# Minibinder variants against bacterial ATP synthase subunit delta

The target is bacterial ATP synthase subunit delta.

Target sequence: MAKLVSKTYGDALFDLSVEENSVDAMMQEVLAVREALAENPDLAQVLRNPDIGKEEKLNLVEKVFKGRVSDNLTGFLRIVVDKQRYGELDAILDYFVARVKEYKKIGMAHVTSPMELSEEWKARIKEKLLATTGYVEMEMTYAVDPGLIGGLVIRIGDTVVDSSVRSRLADVVRRLQRTSLEPQKEMRE

Starting binder sequence: MSLERLYESNRKFYELMKKSFREQIREAEEEGDEELAEEAKAFLRDEFEGGWRPFLARYRRALQ

Folding the sequences together gives this model.
Amino acid sequence: MAKLVSKTYGDALFDLSVEENSVDAMMQEVLAVREALAENPDLAQVLRNPDIGKEEKLNLVEKVFKGRVSDNLTGFLRIVVDKQRYGELDAILDYFVARVKEYKKIGMAHVTSPMELSEEWKARIKEKLLATTGYVEMEMTYAVDPGLIGGLVIRIGDTVVDSSVRSRLADVVRRLQRTSLEPQKEMRE
Amino acid sequence: MSLERLYESNRKFYELMKKSFREQIREAEEEGDEELAEEAKAFLRDEFEGGWRPFLARYRRALQ
């Protein structure tokens, strides 16, 4: 159910933003909405409360967001509240952000290593990933897991490269090259 | 925002949401995932039975 909701609502928000050439603006507004809800927990509590009527929640959304974000995003938030899907909003907006990044060919790489990587190594990993994938930009996140026994784990989308035995960066990147990591790749059987 | 523009905006979202559900149903059926296909069909029905017109009525009342 949550996957269906996030994809359905996120697809609608993304598709409308593409139709109106407002993808970048919508992305910034989505980030602003997330920040506003994080900074105002009383607002989030009201929207989550099943005992508060839809009309009161809709009025609150209007008062908070009208004039601060586009009419389309305000209207979208009103639909989320009307359908009682506020509990899914974070997942919906996560899905939307991921769709925008894929649309703009921005990769998201999560690198796990047994010890903290130097800034030089981080830059080399990023450079190599850009050179070997179809992405035009790469957002990197890094984590340390001392329980890894040598090597790196790199996750890009659904693809995971695990070098749990002694391995060079070049070997990991070659494995990524053998998988289709194109942002717009269609599944083929 | 005029009522006409609000009406059009909500209509577009409902149409785009239905489009996404129909695609998810098609994909699940092509993959033979009957449980997912039936879940998506039920969700499409439940999400859209109220439609956007009752929402606009509630919205107008909320602004009064």

All structures and binding changes described here are computed predictions, not laboratory measurements.

## The start of helix 1

Round 1. Binder Ser9 hydrogen-bonds to target Asn72. What is the likely effect of p.Ser9Val on the starting design?

Prediction: Likely a gain in binding, and this variant becomes the current lead. Val9 rests against target Asn72 and Gly75, while binder Met1, Arg5 and Trp52 pick up contacts with target Thr74, Asp71 and Ile79, respectively. A nonpolar side chain may cover the surface beside the glycine better than serine does.

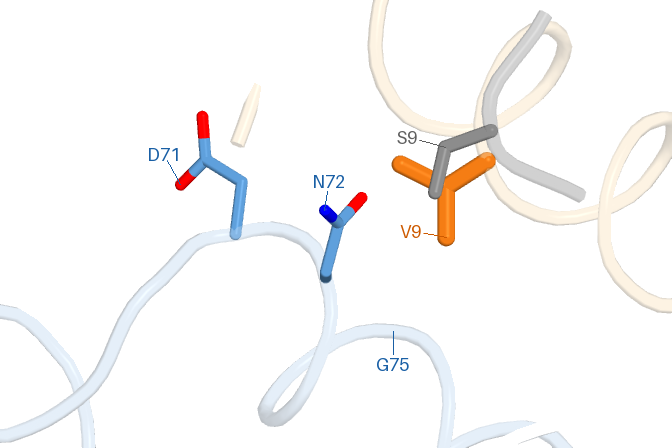
Close-up of p.Ser9Val with target Asp71, Asn72 and Gly75, showing the old side chain in gray, the new one in orange and target residues in blue. Throughout, dashed lines are the polar contacts of just the one model drawn; the description keeps to bonds found in a majority of the models.

Round 2. Binder Arg5 forms a salt bridge with target Asp71. If the current lead acquires p.Arg5Lys, which way does binding move?

Prediction: Probably nowhere, so Arg5 stays. Lys5 still touches target Asp71 without the salt bridge, and a bridge appears between binder Glu47 and target Lys83. Either the original pairing matters little or changes elsewhere offset its loss.

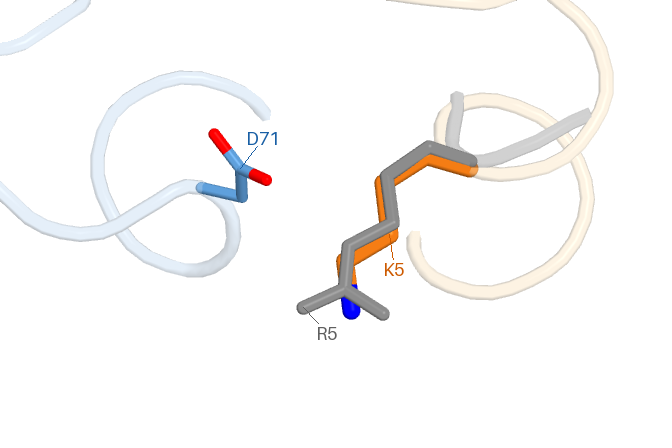
The substitution p.Arg5Lys beside target Asp71.

## The middle of helix 2

Round 3. Binder Glu47 hydrogen-bonds to target Tyr9, pairs with target Arg85 and makes a backbone hydrogen bond to target Lys83. Would p.Glu47Tyr make the design bind any differently from the current lead?

Prediction: No, modelled binding is essentially the same, and Glu47 is kept. Tyr47 lies against target Lys83 and gives up those polar links. Contact from the ring may compensate for them.

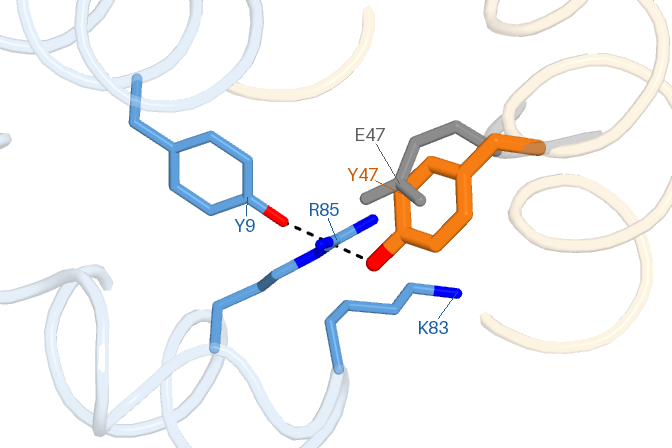
The substitution p.Glu47Tyr with target Tyr9, Lys83 and Arg85.

## Along the face of helix 1

Round 4. Binder Val9 sits against target Asn72 and Gly75. What is p.Val9Ile likely to do?

Prediction: Likely no real change in binding, so Val9 remains. Ile9 touches target Asp71 and Gly75, while binder Arg5 loses its contact with that aspartate. Both branched, nonpolar residues seem to suit the site, with no evident benefit from the extra carbon.

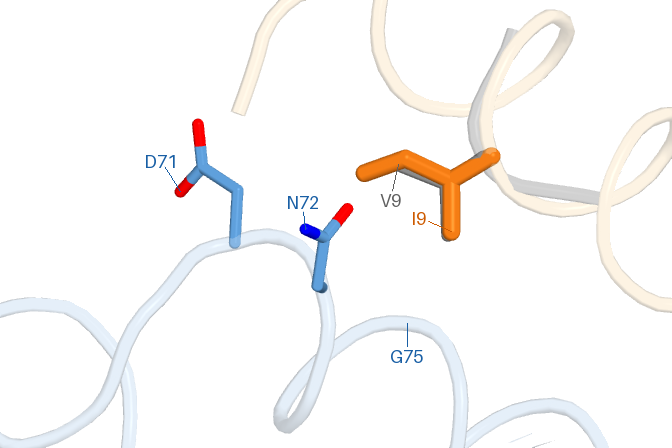
The substitution p.Val9Ile with target Asp71, Asn72 and Gly75.

Round 5. Binder Gln24 touches target Lys7 and hydrogen-bonds to target Thr8. Supposing the current lead takes on p.Gln24Leu, in which direction does binding go?

Prediction: Downward, most likely, and by a large margin, so Gln24 is retained. Leu24 still meets target Lys7 but cannot bond to Thr8. Binder Ser20 and Ala40 also lose packing against target Asp11 and Leu4, respectively. Leaving the threonine hydroxyl without a polar partner may explain the drop.

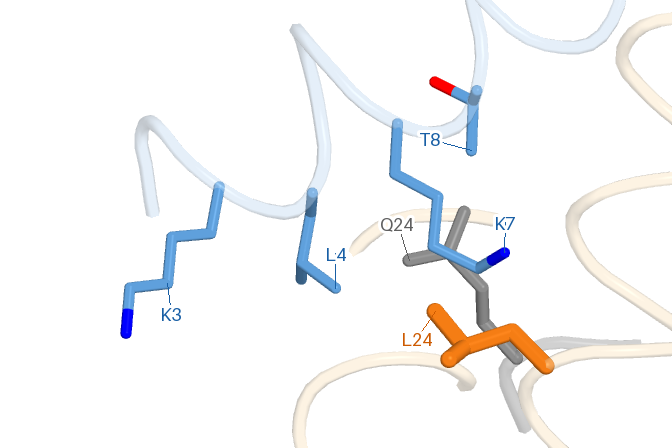
The substitution p.Gln24Leu with target Lys3, Leu4, Lys7 and Thr8.

Round 6. Binder Ser20 lies against target Thr8 and Asp11, hydrogen-bonding to the latter. Would p.Ser20His change how well the current lead binds?

Prediction: Yes, it is expected to bind more weakly, and Ser20 stays. His20 touches the same residues, but its hydrogen bond goes to target Asp15. Although some contacts form elsewhere, binder Leu16 parts from target Asp15 and binder Met17 from target Thr8. The ring may be too bulky for this closely fitted stretch.

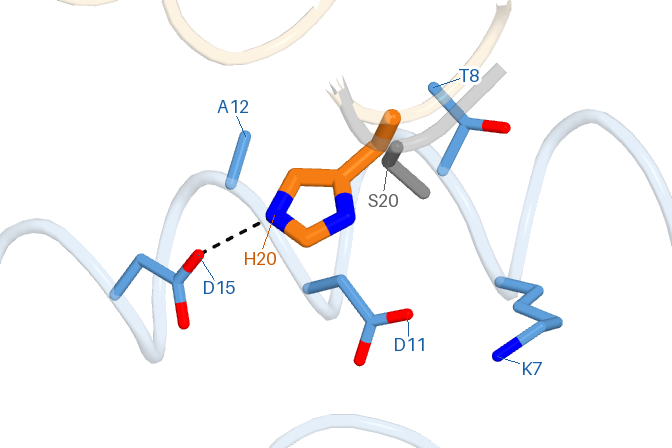
The substitution p.Ser20His with target Lys7, Thr8, Asp11, Ala12 and Asp15.

## Around the target's N-terminal helix

Round 7. Binder Phe43, on helix 2, contacts target Met1, Val5 and Arg85. What effect is expected from p.Phe43Trp?

Prediction: Likely no real shift in binding, and the current lead keeps Phe43. Trp43 meets the same target residues, which suggests that the larger ring has room but nothing more to grip.

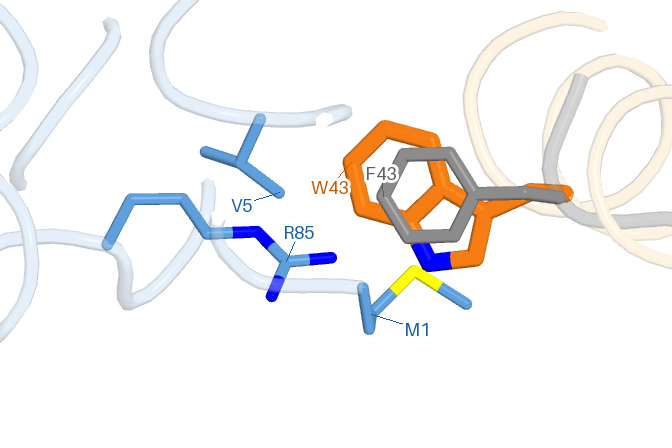
The substitution p.Phe43Trp with target Met1, Val5 and Arg85.

Round 8. Binder Met1, in the loop before helix 1, touches target Asp71 and Thr74 and makes a backbone hydrogen bond to target Glu62. Binder Met17, on helix 1, nestles among target Thr8, Tyr9, Ala12 and Phe76. Where does binding move with p.Met1Thr/p.Met17Tyr?

Prediction: Sharply downward, most likely, and neither substitution is carried forward. The binder cannot be placed reliably on the target, so its new contacts are unknown. A rigid tyrosine may not fit where flexible Met17 does, but the change at binder position 1 could also be responsible.

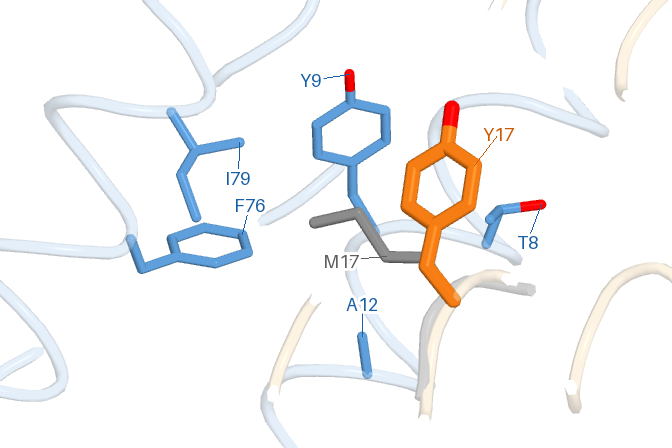
The substitution p.Met17Tyr with target Thr8, Tyr9, Ala12, Phe76 and Ile79.

## Near target Glu19 and Glu20

Round 9. Binder Glu15, on helix 1, and Pro54, on helix 2, have no lasting contact with the target. Would p.Glu15Arg/p.Pro54Glu make any difference to binding?

Prediction: Yes, binding is predicted to be stronger, and both substitutions enter the current lead. Arg15 forms a salt bridge with target Glu19, while Glu54 has no consistent partner in this variant. Binder Phe13 gains contact with target Asn72, and binder Trp52 leaves target Ile79 and Lys83. A positive charge near the acidic patch may help, as may removing a proline from a helix, but the two effects cannot be separated.

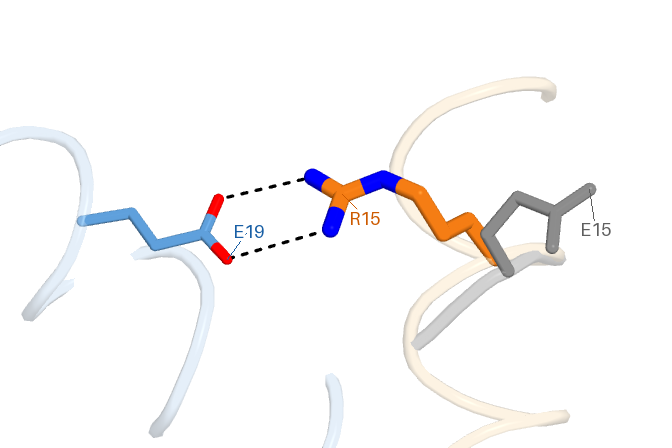
The substitution p.Glu15Arg beside target Glu19.

Round 10. Binder Asn10 touches target Ile79, while binder Lys12 lies against target Leu16 and pairs with target Glu20. What is the likely effect of p.Asn10Phe/p.Lys12Tyr?

Prediction: Binding likely stays about level, and neither is adopted. Phe10 spreads over target Gly75, Arg78 and Ile79. Tyr12 meets target Leu16 and Glu20 and hydrogen-bonds to target Glu19. The added aromatic contact may merely balance the lost salt bridge.

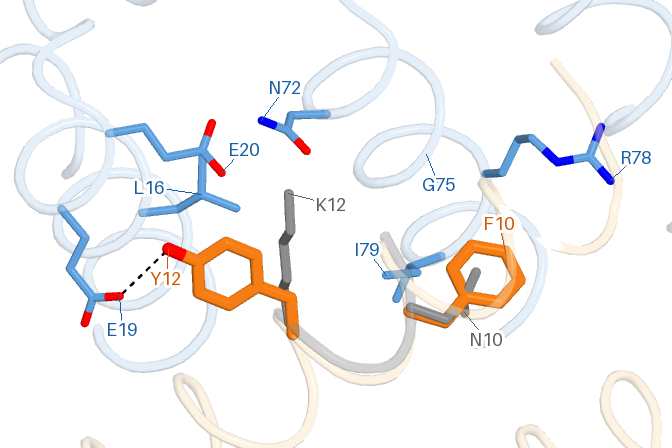
The substitutions p.Asn10Phe/p.Lys12Tyr with target Leu16, Glu19, Glu20, Asn72, Gly75, Arg78 and Ile79.

Round 11. Binder Leu16 rests on target Ala12, Asp15 and Leu16. If the current lead acquires p.Leu16Tyr, which way does binding go?

Prediction: It probably stays flat, so the leucine remains. Tyr16 keeps those neighbours and adds a hydrogen bond to target Glu19. Such a bond may be worth little where water can serve equally well as a partner.

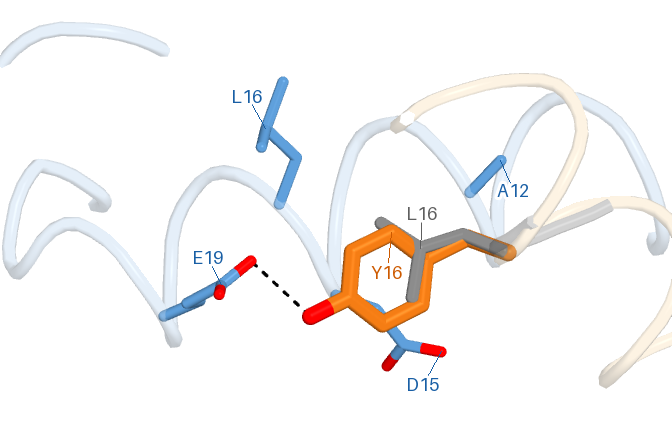
The substitution p.Leu16Tyr with target Ala12, Asp15, Leu16 and Glu19.

## Helix 2 beside the contact surface

Round 12. Binder Phe48 makes no persistent contact with the target. Would p.Phe48Val leave the design binding any differently?

Prediction: Yes, more strongly in the model, and Val48 joins the current lead. The valine has no regular target partner either, so the contacts do not explain the gain. An effect on how the binder's own helices fit together is one possibility.

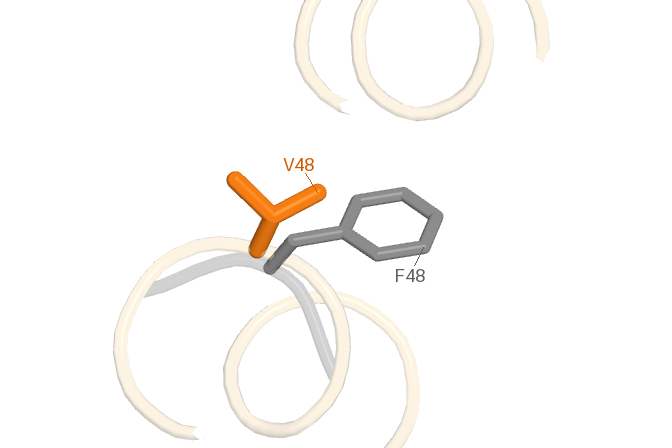
The substitution p.Phe48Val, with no target residue close enough to be drawn.

## Where helix 1 meets the target's helices

Round 13. Binder Leu6 leans on target Arg78. What is p.Leu6Glu likely to do?

Prediction: Likely nothing appreciable to binding, and Leu6 is kept. Glu6 forms a salt bridge with the same arginine. The cost of stripping water from the charges may cancel any advantage over nonpolar contact.

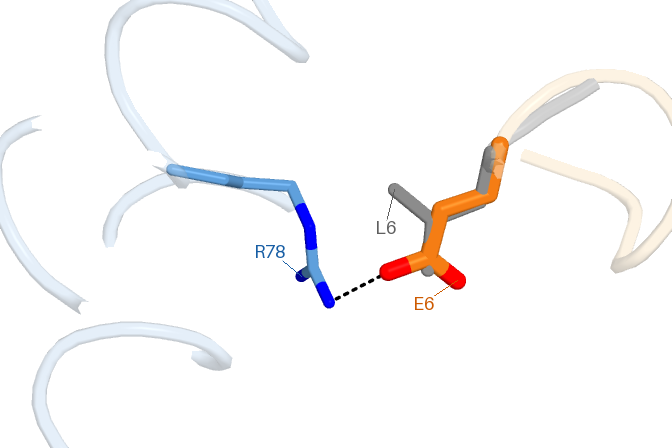
The substitution p.Leu6Glu beside target Arg78.

Round 14. Binder Phe13 reaches target Ala12, Leu13, Leu16, Asn72, Phe76 and Ile79. With p.Phe13Val in the current lead, where would binding move?

Prediction: Probably nowhere, and Phe13 stays. Val13 reaches only target Phe76 and Ile79, while binder Leu16 gains contact with target Glu19 and binder Met17 with target Ala12. These neighbours may make up for the missing ring, or the retained contacts may be the ones that matter.

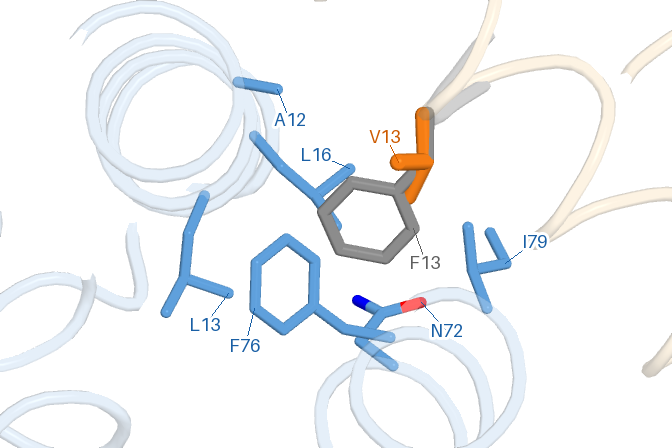
The substitution p.Phe13Val with target Ala12, Leu13, Leu16, Asn72, Phe76 and Ile79.

Round 15. Binder Phe21 lies against target Leu4 and Thr8. Would p.Phe21Lys alter binding relative to the current lead?

Prediction: Yes, tighter binding is expected, and this variant becomes the current lead. Lys21 touches and hydrogen-bonds to target Thr8, while binder Gln24 gives up its own bond to that residue. Binder Phe43 gains contact with target Leu4 and Thr8, and binder Lys12 bonds to target Asn72. The lysine plausibly takes over as the threonine's polar partner while Phe43 covers the nonpolar surface nearby.

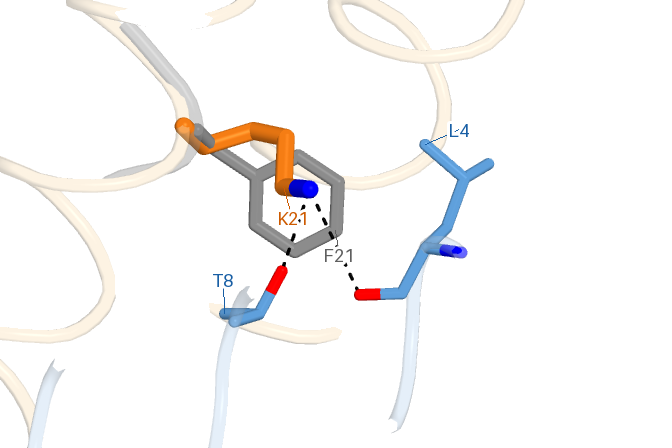
The substitution p.Phe21Lys with target Leu4 and Thr8.

## The interface as a whole

The top-ranked design carries p.Ser9Val/p.Glu15Arg/p.Phe21Lys/p.Phe48Val/p.Pro54Glu and is predicted to bind far better than the start, with a confidently modelled interface.

Final binder sequence: MSLERLYEVNRKFYRLMKKSKREQIREAEEEGDEELAEEAKAFLRDEVEGGWREFLARYRRALQ

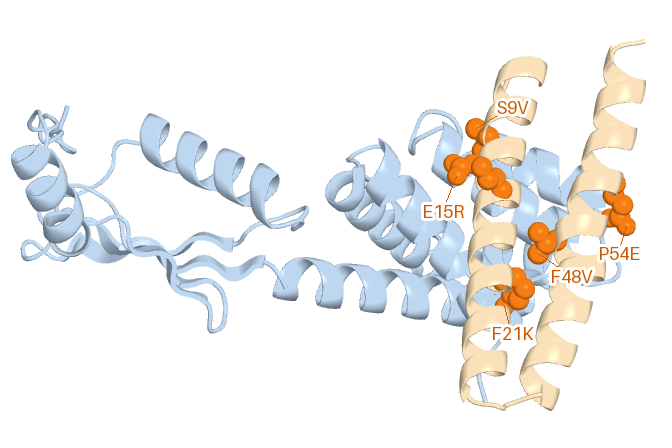
The whole final complex, with the target in pale blue, the binder in pale orange and the side chains that differ from the start as orange spheres.

The predictions favor a nonpolar face on binder helix 1, with Val9 over target Gly75, and binder Phe13, Leu16 and Met17 covering the surface around target Tyr9, Ala12, Leu16, Phe76 and Ile79. Valine or isoleucine suits binder position 9, phenylalanine or valine position 13, and leucine or tyrosine position 16. On helix 2, either phenylalanine or tryptophan serves at position 43 near target Val5, and valine is preferred to phenylalanine at position 48.

Around that face, they favor a small hydrogen-bonding residue at binder position 20 for target Asp11, and a polar partner for target Thr8, supplied by binder Gln24 or Lys21. Complementary charges line the final model: binder Arg5, Lys12, Arg15 and Arg58 pair with target Asp71, Glu20, Glu19 and Asp82, respectively, and binder Glu47 and Glu54 with target Arg85 and Lys83. Arg15 and Glu54 are supported only as a pair, and the bridges from binder positions 5 and 47 appear replaceable.

The predictions argue against leucine at binder position 24 when target Thr8 has no other polar partner, histidine at position 20, and threonine at position 1 combined with tyrosine at position 17. They give no reason to enlarge a side chain merely to add contacts.